This site asks a binder to cover a long, mostly hydrophobic helical surface while accommodating the polar groups set into it, among them a glutamate, a histidine and a threonine. The target is the MHD2 domain of human protein unc-13 homolog D, and the 78-residue minibinder meets it mainly with its second and third helices. Every structure and every change in binding described here is computed, not measured.

Target sequence: EDAILPLMKFLEVELCYMNTNLVQENFSSLLTLLWTHTLTVLVEAAASQRSSSLASNRLKIALQNLEICFHAEGCGLPPKALHTATFQALQRDLELQAASSRELIRKY

Starting binder: MTDKEKKEELEKALDELEAVAEETGNKQTILLVKVLRIALLIMFDYFKSLGVDLAPVLKAFKEIAEEVKNATEKAMAN

In silico complex, binder last:
């Protein structure tokens, strides 16, 4: 939780600076490359931690935080670029895994 | 390989990328690579704090560094 704050602050400042000062094609290509690999890492983490509701909830929050970071209040990737098919599938998977685990815990 | 050794391997890959960027003399390329370096190192620590396996993180971030390095070298060849 606290570890995301340095990333949020750094990316918000630097992405806005880069948005203003770089050729947009190179900037967008770099951000897209970073986002694609970030999603790949999260997909692999979600698969390996599927049986843990706490881990799944942490990854759900991480996905939300990273989306905010890469959007950077409009200086980064727009929502259309962030909400790829991979993102949507991962979000759905993490929501289902977290909900299923909470339901099981309540029942017992 | 320990988490410390993985981060050091990432730092080495980013050092190599930064050296290539510096050779270009292009201020925008150098800025982009310096920002990328810091972002990847902070993101590595973030993933560590989440308790995920860092081997796939290292692999992905080294691929990013290699892709940017290749693009930088191609631009210099032209």
């Amino acid at each position: 939780e606290d570890a995301i704050l340095p990333l949020m602050k750094f990316l918000e400042v630097e992405l806005c600076y880069m948005n203003t000062n770089l050729v947009q094609e190179n900037f967008s290509s770099l951000l897209t490359l970073l986002w694609t690999h970030t999603l790949t890492v999260l997909v692999e983490a979600a698969a390996s931690q599927r049986s843990s509701s706490l881990a799944s909830n942490r990854l759900k929050i991480a996905l939300q935080n990273l989306e905010i970071c890469f959007h950077a209040e409009g200086c980064g990737l727009p929502p259309k670029a962030l909400h790829t098919a991979t993102f949507q599938a991962l979000q759905r998977d993490l929501e289902l895994q977290a909900a299923s685990s909470r339901e099981l815990i309540r029942k017992y | 390989m320990t988490d410390k050794e993985k981060k050091e391997e990432l730092e080495k890959a980013l050092d190599e990328l930064e050296a290539v960027a510096e050779e270009t003399g292009n201020k925008q390329t150098i800025l982009l690579v310096k920002v990328l370096r810091i972002a990847l190192l902070i993101m590595f620590d973030y993933f560590k704090s989440l308790g995920v396996d860092l081997a796939p993180v290292l692999k992905a971030f080294k691929e990013i560094a290699e892709e940017v390095k290749n693009a930088t070298e191609k631009a210099m060849a032209n």

Each mutant makes one or more swaps in the running best, which at first is the starting binder.

## Mutant 1: L31Y

The predicted call on L31Y, in helix 2, is slightly enhanced binding. Leucine rests against target Y17 alone. Tyrosine keeps that contact, reaches target M18 and L22, and hydrogen-bonds to target E14. A ring with a polar tip plausibly suits this mixed patch, although binder G51 loses its backbone hydrogen bond to target Q49. The swap is carried forward.

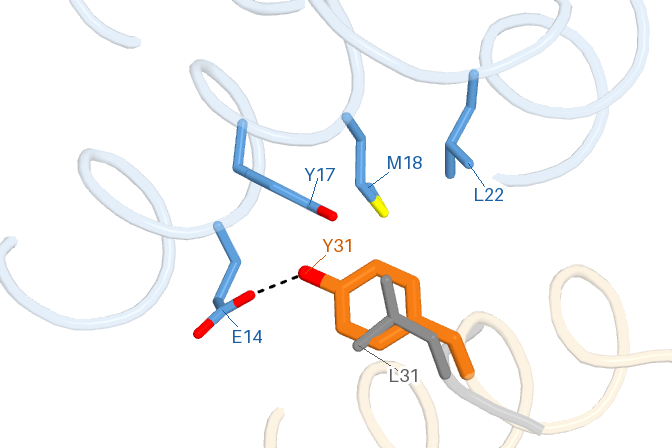
L31Y beside target E14, Y17, M18 and L22, with the old side chain gray, the new one orange and target residues blue. Throughout, dashed lines are the polar contacts of just the one model drawn; a bond that most other predictions lack is treated as absent in the text.

## Mutant 2: I64V and E67T

Here helix 3 takes I64V and E67T, and modelled binding is on par with the running best. Position 64 trades target L34 for L33 while staying against H37. Threonine at 67 still touches target L33 but lacks the glutamate's hydrogen bond to H37. New contacts, including binder A60 with target H37, may compensate. Neither swap is kept.

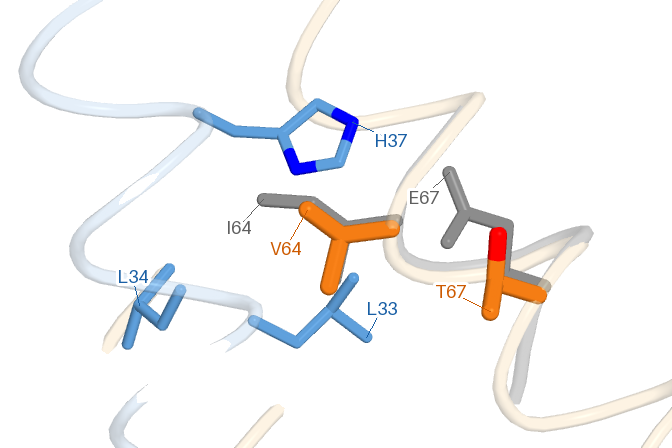
I64V and E67T with target L33, L34 and H37.

## Mutant 3: Y31L and Y46F

Given Y31L and Y46F, binding is expected to fall short of the running best. Leucine at 31 gives up target E14, M18 and L22. At the far end of helix 2, phenylalanine retains the tyrosine's contacts with target A3, I4, A62 and L66 and adds L7. Undoing the first swap probably contributes, so the worth of the hydroxyl at 46 remains unclear. Both tyrosines stay.

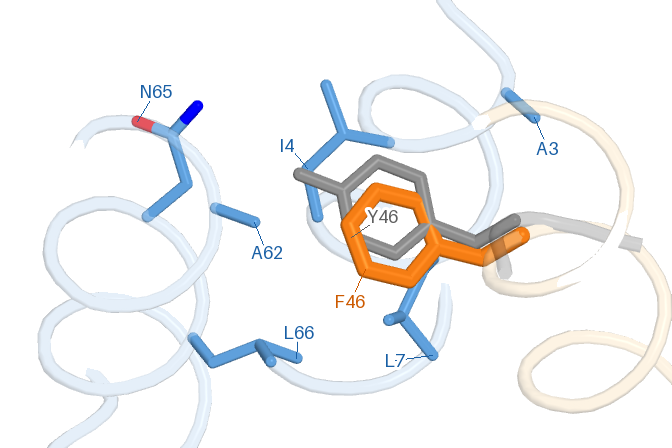
Y46F among target A3, I4, L7, A62, N65 and L66.

## Mutant 4: L40I and I42L

For L40I with I42L, both in helix 2, the prediction is enhanced binding. Before and after, binder position 40 only grazes target L34, and position 42 lies against target P6, L7 and F10. The contacts do not explain the gain, and neither swap can be credited alone. Both enter the running best.

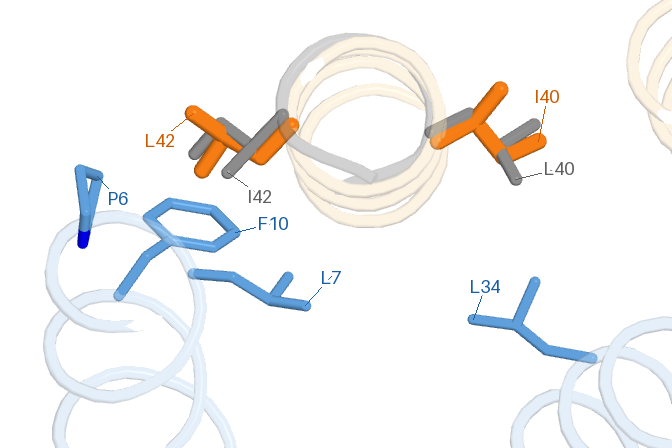
I42L and L40I with target P6, L7, F10 and L34.

## Mutant 5: E63S

The mutant assessed here is E63S, and its computed binding matches the running best. Glutamate and serine alike only brush target H37 from helix 3, which suggests that the charge and length of this side chain matter little. The swap is not retained.

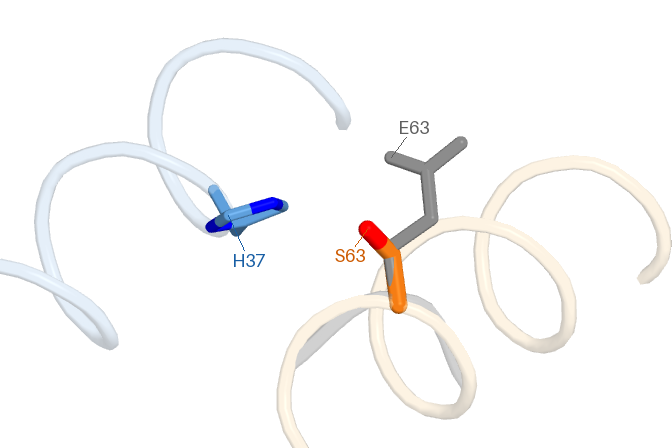
E63S next to target H37.

## Mutant 6: L32Q, I38T and F61Y

With L32Q, I38T and F61Y, the mutant is expected to surpass the running best in binding. On helix 2, position 32 leaves target M18 to lie against F27 and hydrogen-bond to the backbone of V23. Binder position 38 keeps its contact with target F10. On helix 3, F61 has no consistent partner, whereas tyrosine meets target L34 and hydrogen-bonds to target T38.

The new polar contacts may outweigh losses elsewhere, including the hydrogen bond from binder Y46 to target N65, but this comparison cannot separate the swaps. All three are carried forward.

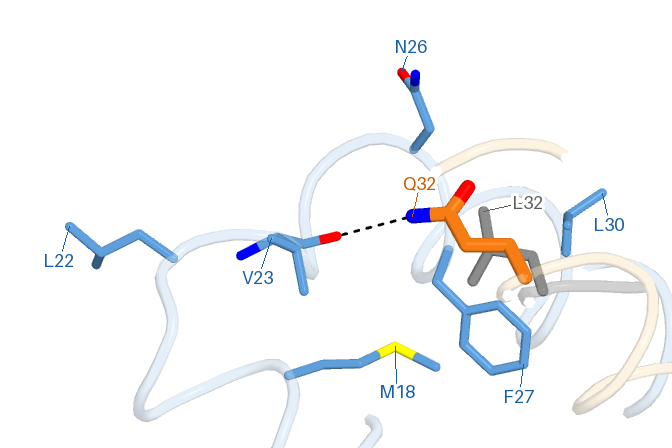
L32Q amid target M18, L22, V23, N26, F27 and L30.

## Mutant 7: Y61F

Taken alone, Y61F is predicted to leave binding about the same. Phenylalanine now holds the contact with target L34, though it cannot hydrogen-bond to target T38. That bond therefore seems dispensable, and the preceding gain more likely comes from L32Q, I38T or both. The running best keeps Y61.

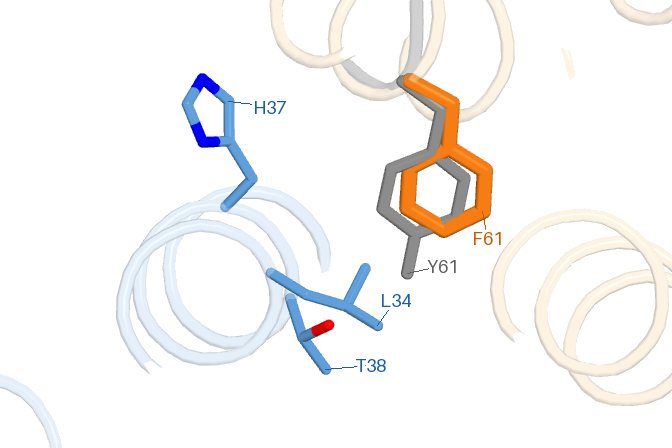
Y61F with target L34, H37 and T38.

## Mutant 8: Q28E, Y61F and E67I

This mutant combines Q28E, Y61F and E67I, and its modelled binding is level with the running best. Early in helix 2, glutamine at 28 sits against target V23, while glutamate only skims V23 and Q24. Position 61 again loses its hydrogen bond but keeps target L34. Isoleucine at 67 firms up a marginal contact with target L33, and binder Y46 regains its bond to target N65. These shifts may be minor or may cancel. No swap is kept.

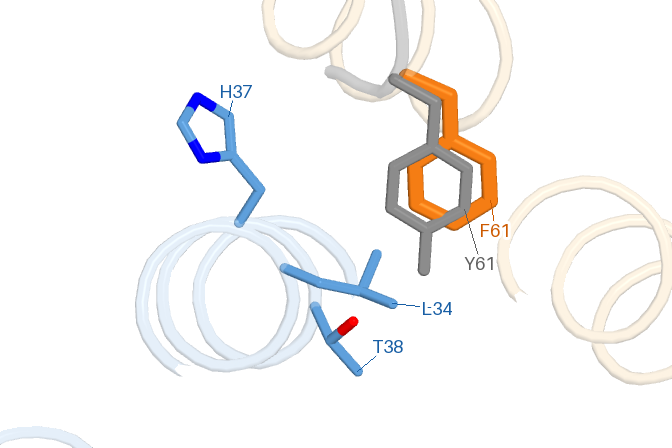
The Y61F swap facing target L34, H37 and T38.

## Mutant 9: V35R, L42I and V68Y

Given V35R, L42I and V68Y, binding is expected to fall far below the running best. In the middle of helix 2, V35 nestles among target F10, E14, M18 and F27. Arginine forms a salt bridge with E14 but loses M18 and F27, while binder Y31 loses both its hydrogen bond to target E14 and its contact with Y17. Binder positions 42 and 68 keep their partners, the latter target L30.

A likely reading is that arginine disrupts a hydrophobic cluster and competes with Y31 for the glutamate, although the other swaps may share the cost. All are dropped.

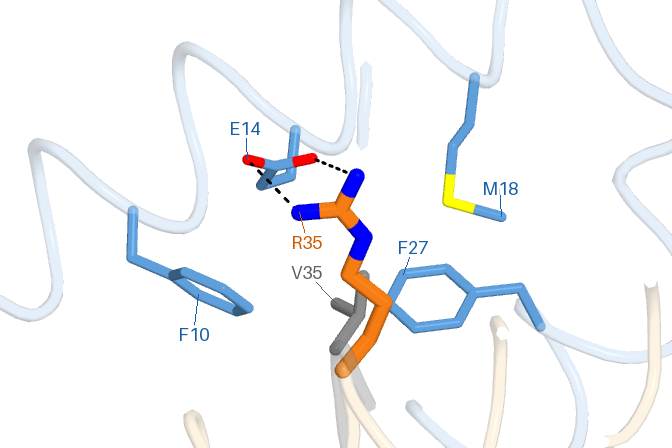
V35R among target F10, E14, M18 and F27.

## Mutant 10: Q28V and Y61S

The predicted call on Q28V with Y61S is reduced binding. Valine touches target V23 as glutamine does. Serine loses the tyrosine's hold on target L34 and T38, and binder M43 shifts from target T38 and L66 toward L34. Since phenylalanine is tolerated at 61, losing the ring is the likelier cause, though it is not tested alone. The running best stands.

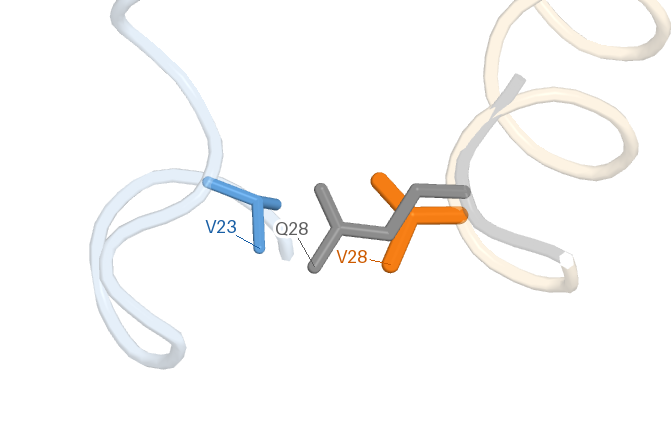
Q28V beside target V23.

## Mutant 11: I64V

Here I64V is assessed by itself, and computed binding is on par with the running best. Isoleucine spans target L33, L34 and H37, and the shorter valine lets go of L34. Binder I40 picks up that residue, perhaps covering the gap. I64 stays.

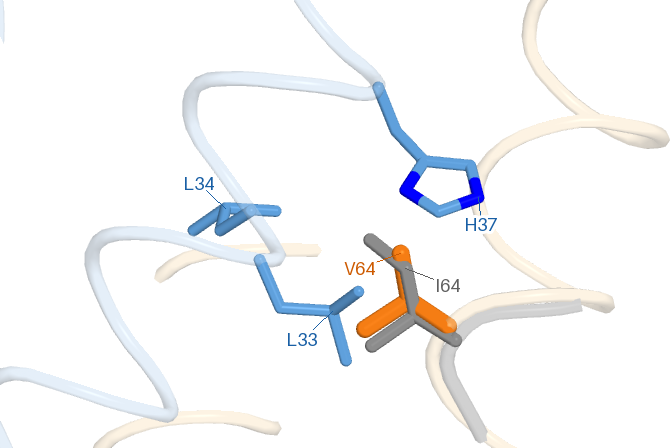
I64V with target L33, L34 and H37.

## Mutant 12: I64L

With I64L, the mutant is expected to roughly equal the running best in binding. Leucine preserves the contacts with target L33, L34 and H37, while binder A60 exchanges its packing against H37 for a backbone hydrogen bond. Position 64 appears to accept several aliphatic shapes. The swap is not adopted.

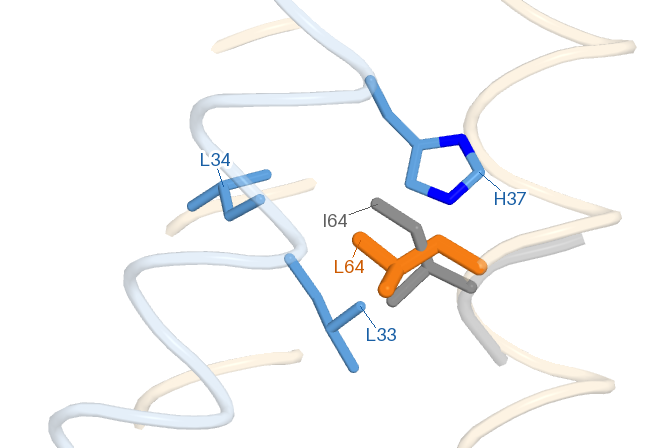
I64L with target L33, L34 and H37.

## Mutant 13: Y31W, L36Y and L42R

For Y31W, L36Y and L42R, all in helix 2, the prediction is reduced binding. Tryptophan keeps target Y17 and M18 and adds V23, but forfeits the hydrogen bond to E14. Tyrosine at 36 turns glancing contacts with target F27, L30 and L34 into packing and bonds to the L30 backbone. Arginine keeps target P6, L7 and F10 and bonds to the P6 backbone.

The lost bond to E14, or a charge placed against nonpolar residues, may cost more than the added contacts return. None of the swaps is kept.

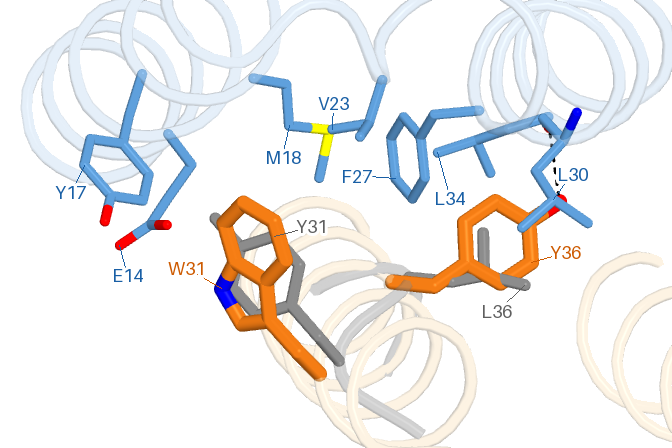
Y31W and L36Y with target E14, Y17, M18, V23, F27, L30 and L34.

## Mutant 14: Q28L and V35Y

This mutant pairs Q28L with V35Y, and its modelled binding is weaker than that of the running best. Position 28 moves from target V23 to Q24. Tyrosine at 35 keeps the valine's partners and adds target L11 and L15, yet binder Y31 loses target Y17 and binder M43 loses target F70. The larger ring may nudge helix 2 out of place, though Q28L could also contribute. Both swaps are dropped.

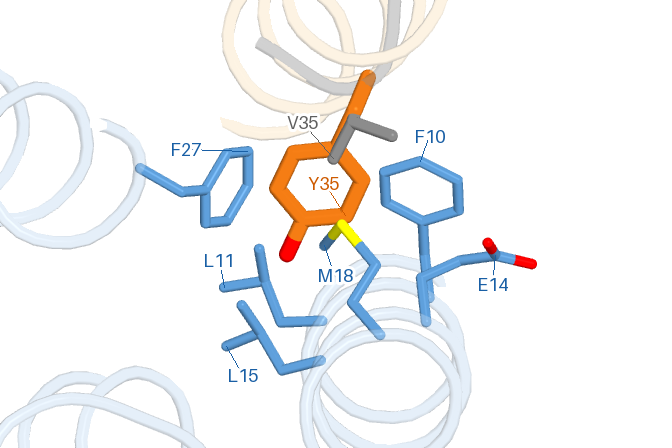
V35Y among target F10, L11, E14, L15, M18 and F27.

## The overall best

Mutant 6 is the overall best, carrying L31Y, L32Q, I38T, L40I, I42L and F61Y. Its predicted binding is far better than that of the start, and its interface is modelled with confidence.

Final binder: MTDKEKKEELEKALDELEAVAEETGNKQTIYQVKVLRTAILLMFDYFKSLGVDLAPVLKAYKEIAEEVKNATEKAMAN

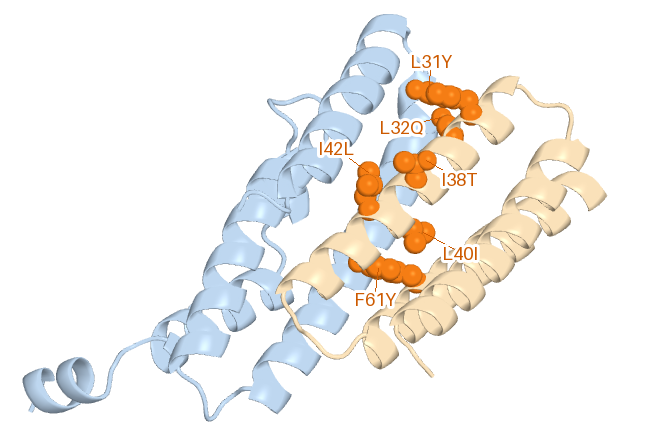
The final complex, with the target pale blue, the binder pale orange and side chains that differ from the start as orange spheres.

## What this target wants

The predictions favor a largely hydrophobic face on helix 2, with hydrogen-bonding side chains near its start. Tyrosine at binder position 31 pairs with target E14 while covering Y17 and M18. Glutamine at 32 reaches the backbone of target V23, and a compact valine at 35 fits among target F10, M18 and F27. Binder T38 and L42 also cover target F10, although they, Q32 and I40 are supported only in combinations. Binder M43, Y46, F47 and L50 continue the packing but are largely unprobed.

On helix 3, the models favor an aromatic ring at 61 against target L34, with the hydroxyl optional, and accept isoleucine, leucine or valine at 64. Positions 63 and 67 appear permissive.

Judging from mutants with several swaps, the predictions argue against arginine or a large ring at 35, serine at 61, and the combination of W31, Y36 and R42. They favor preserving the fit around binder Y31 and V35 over adding a salt bridge or extra bulk at its expense.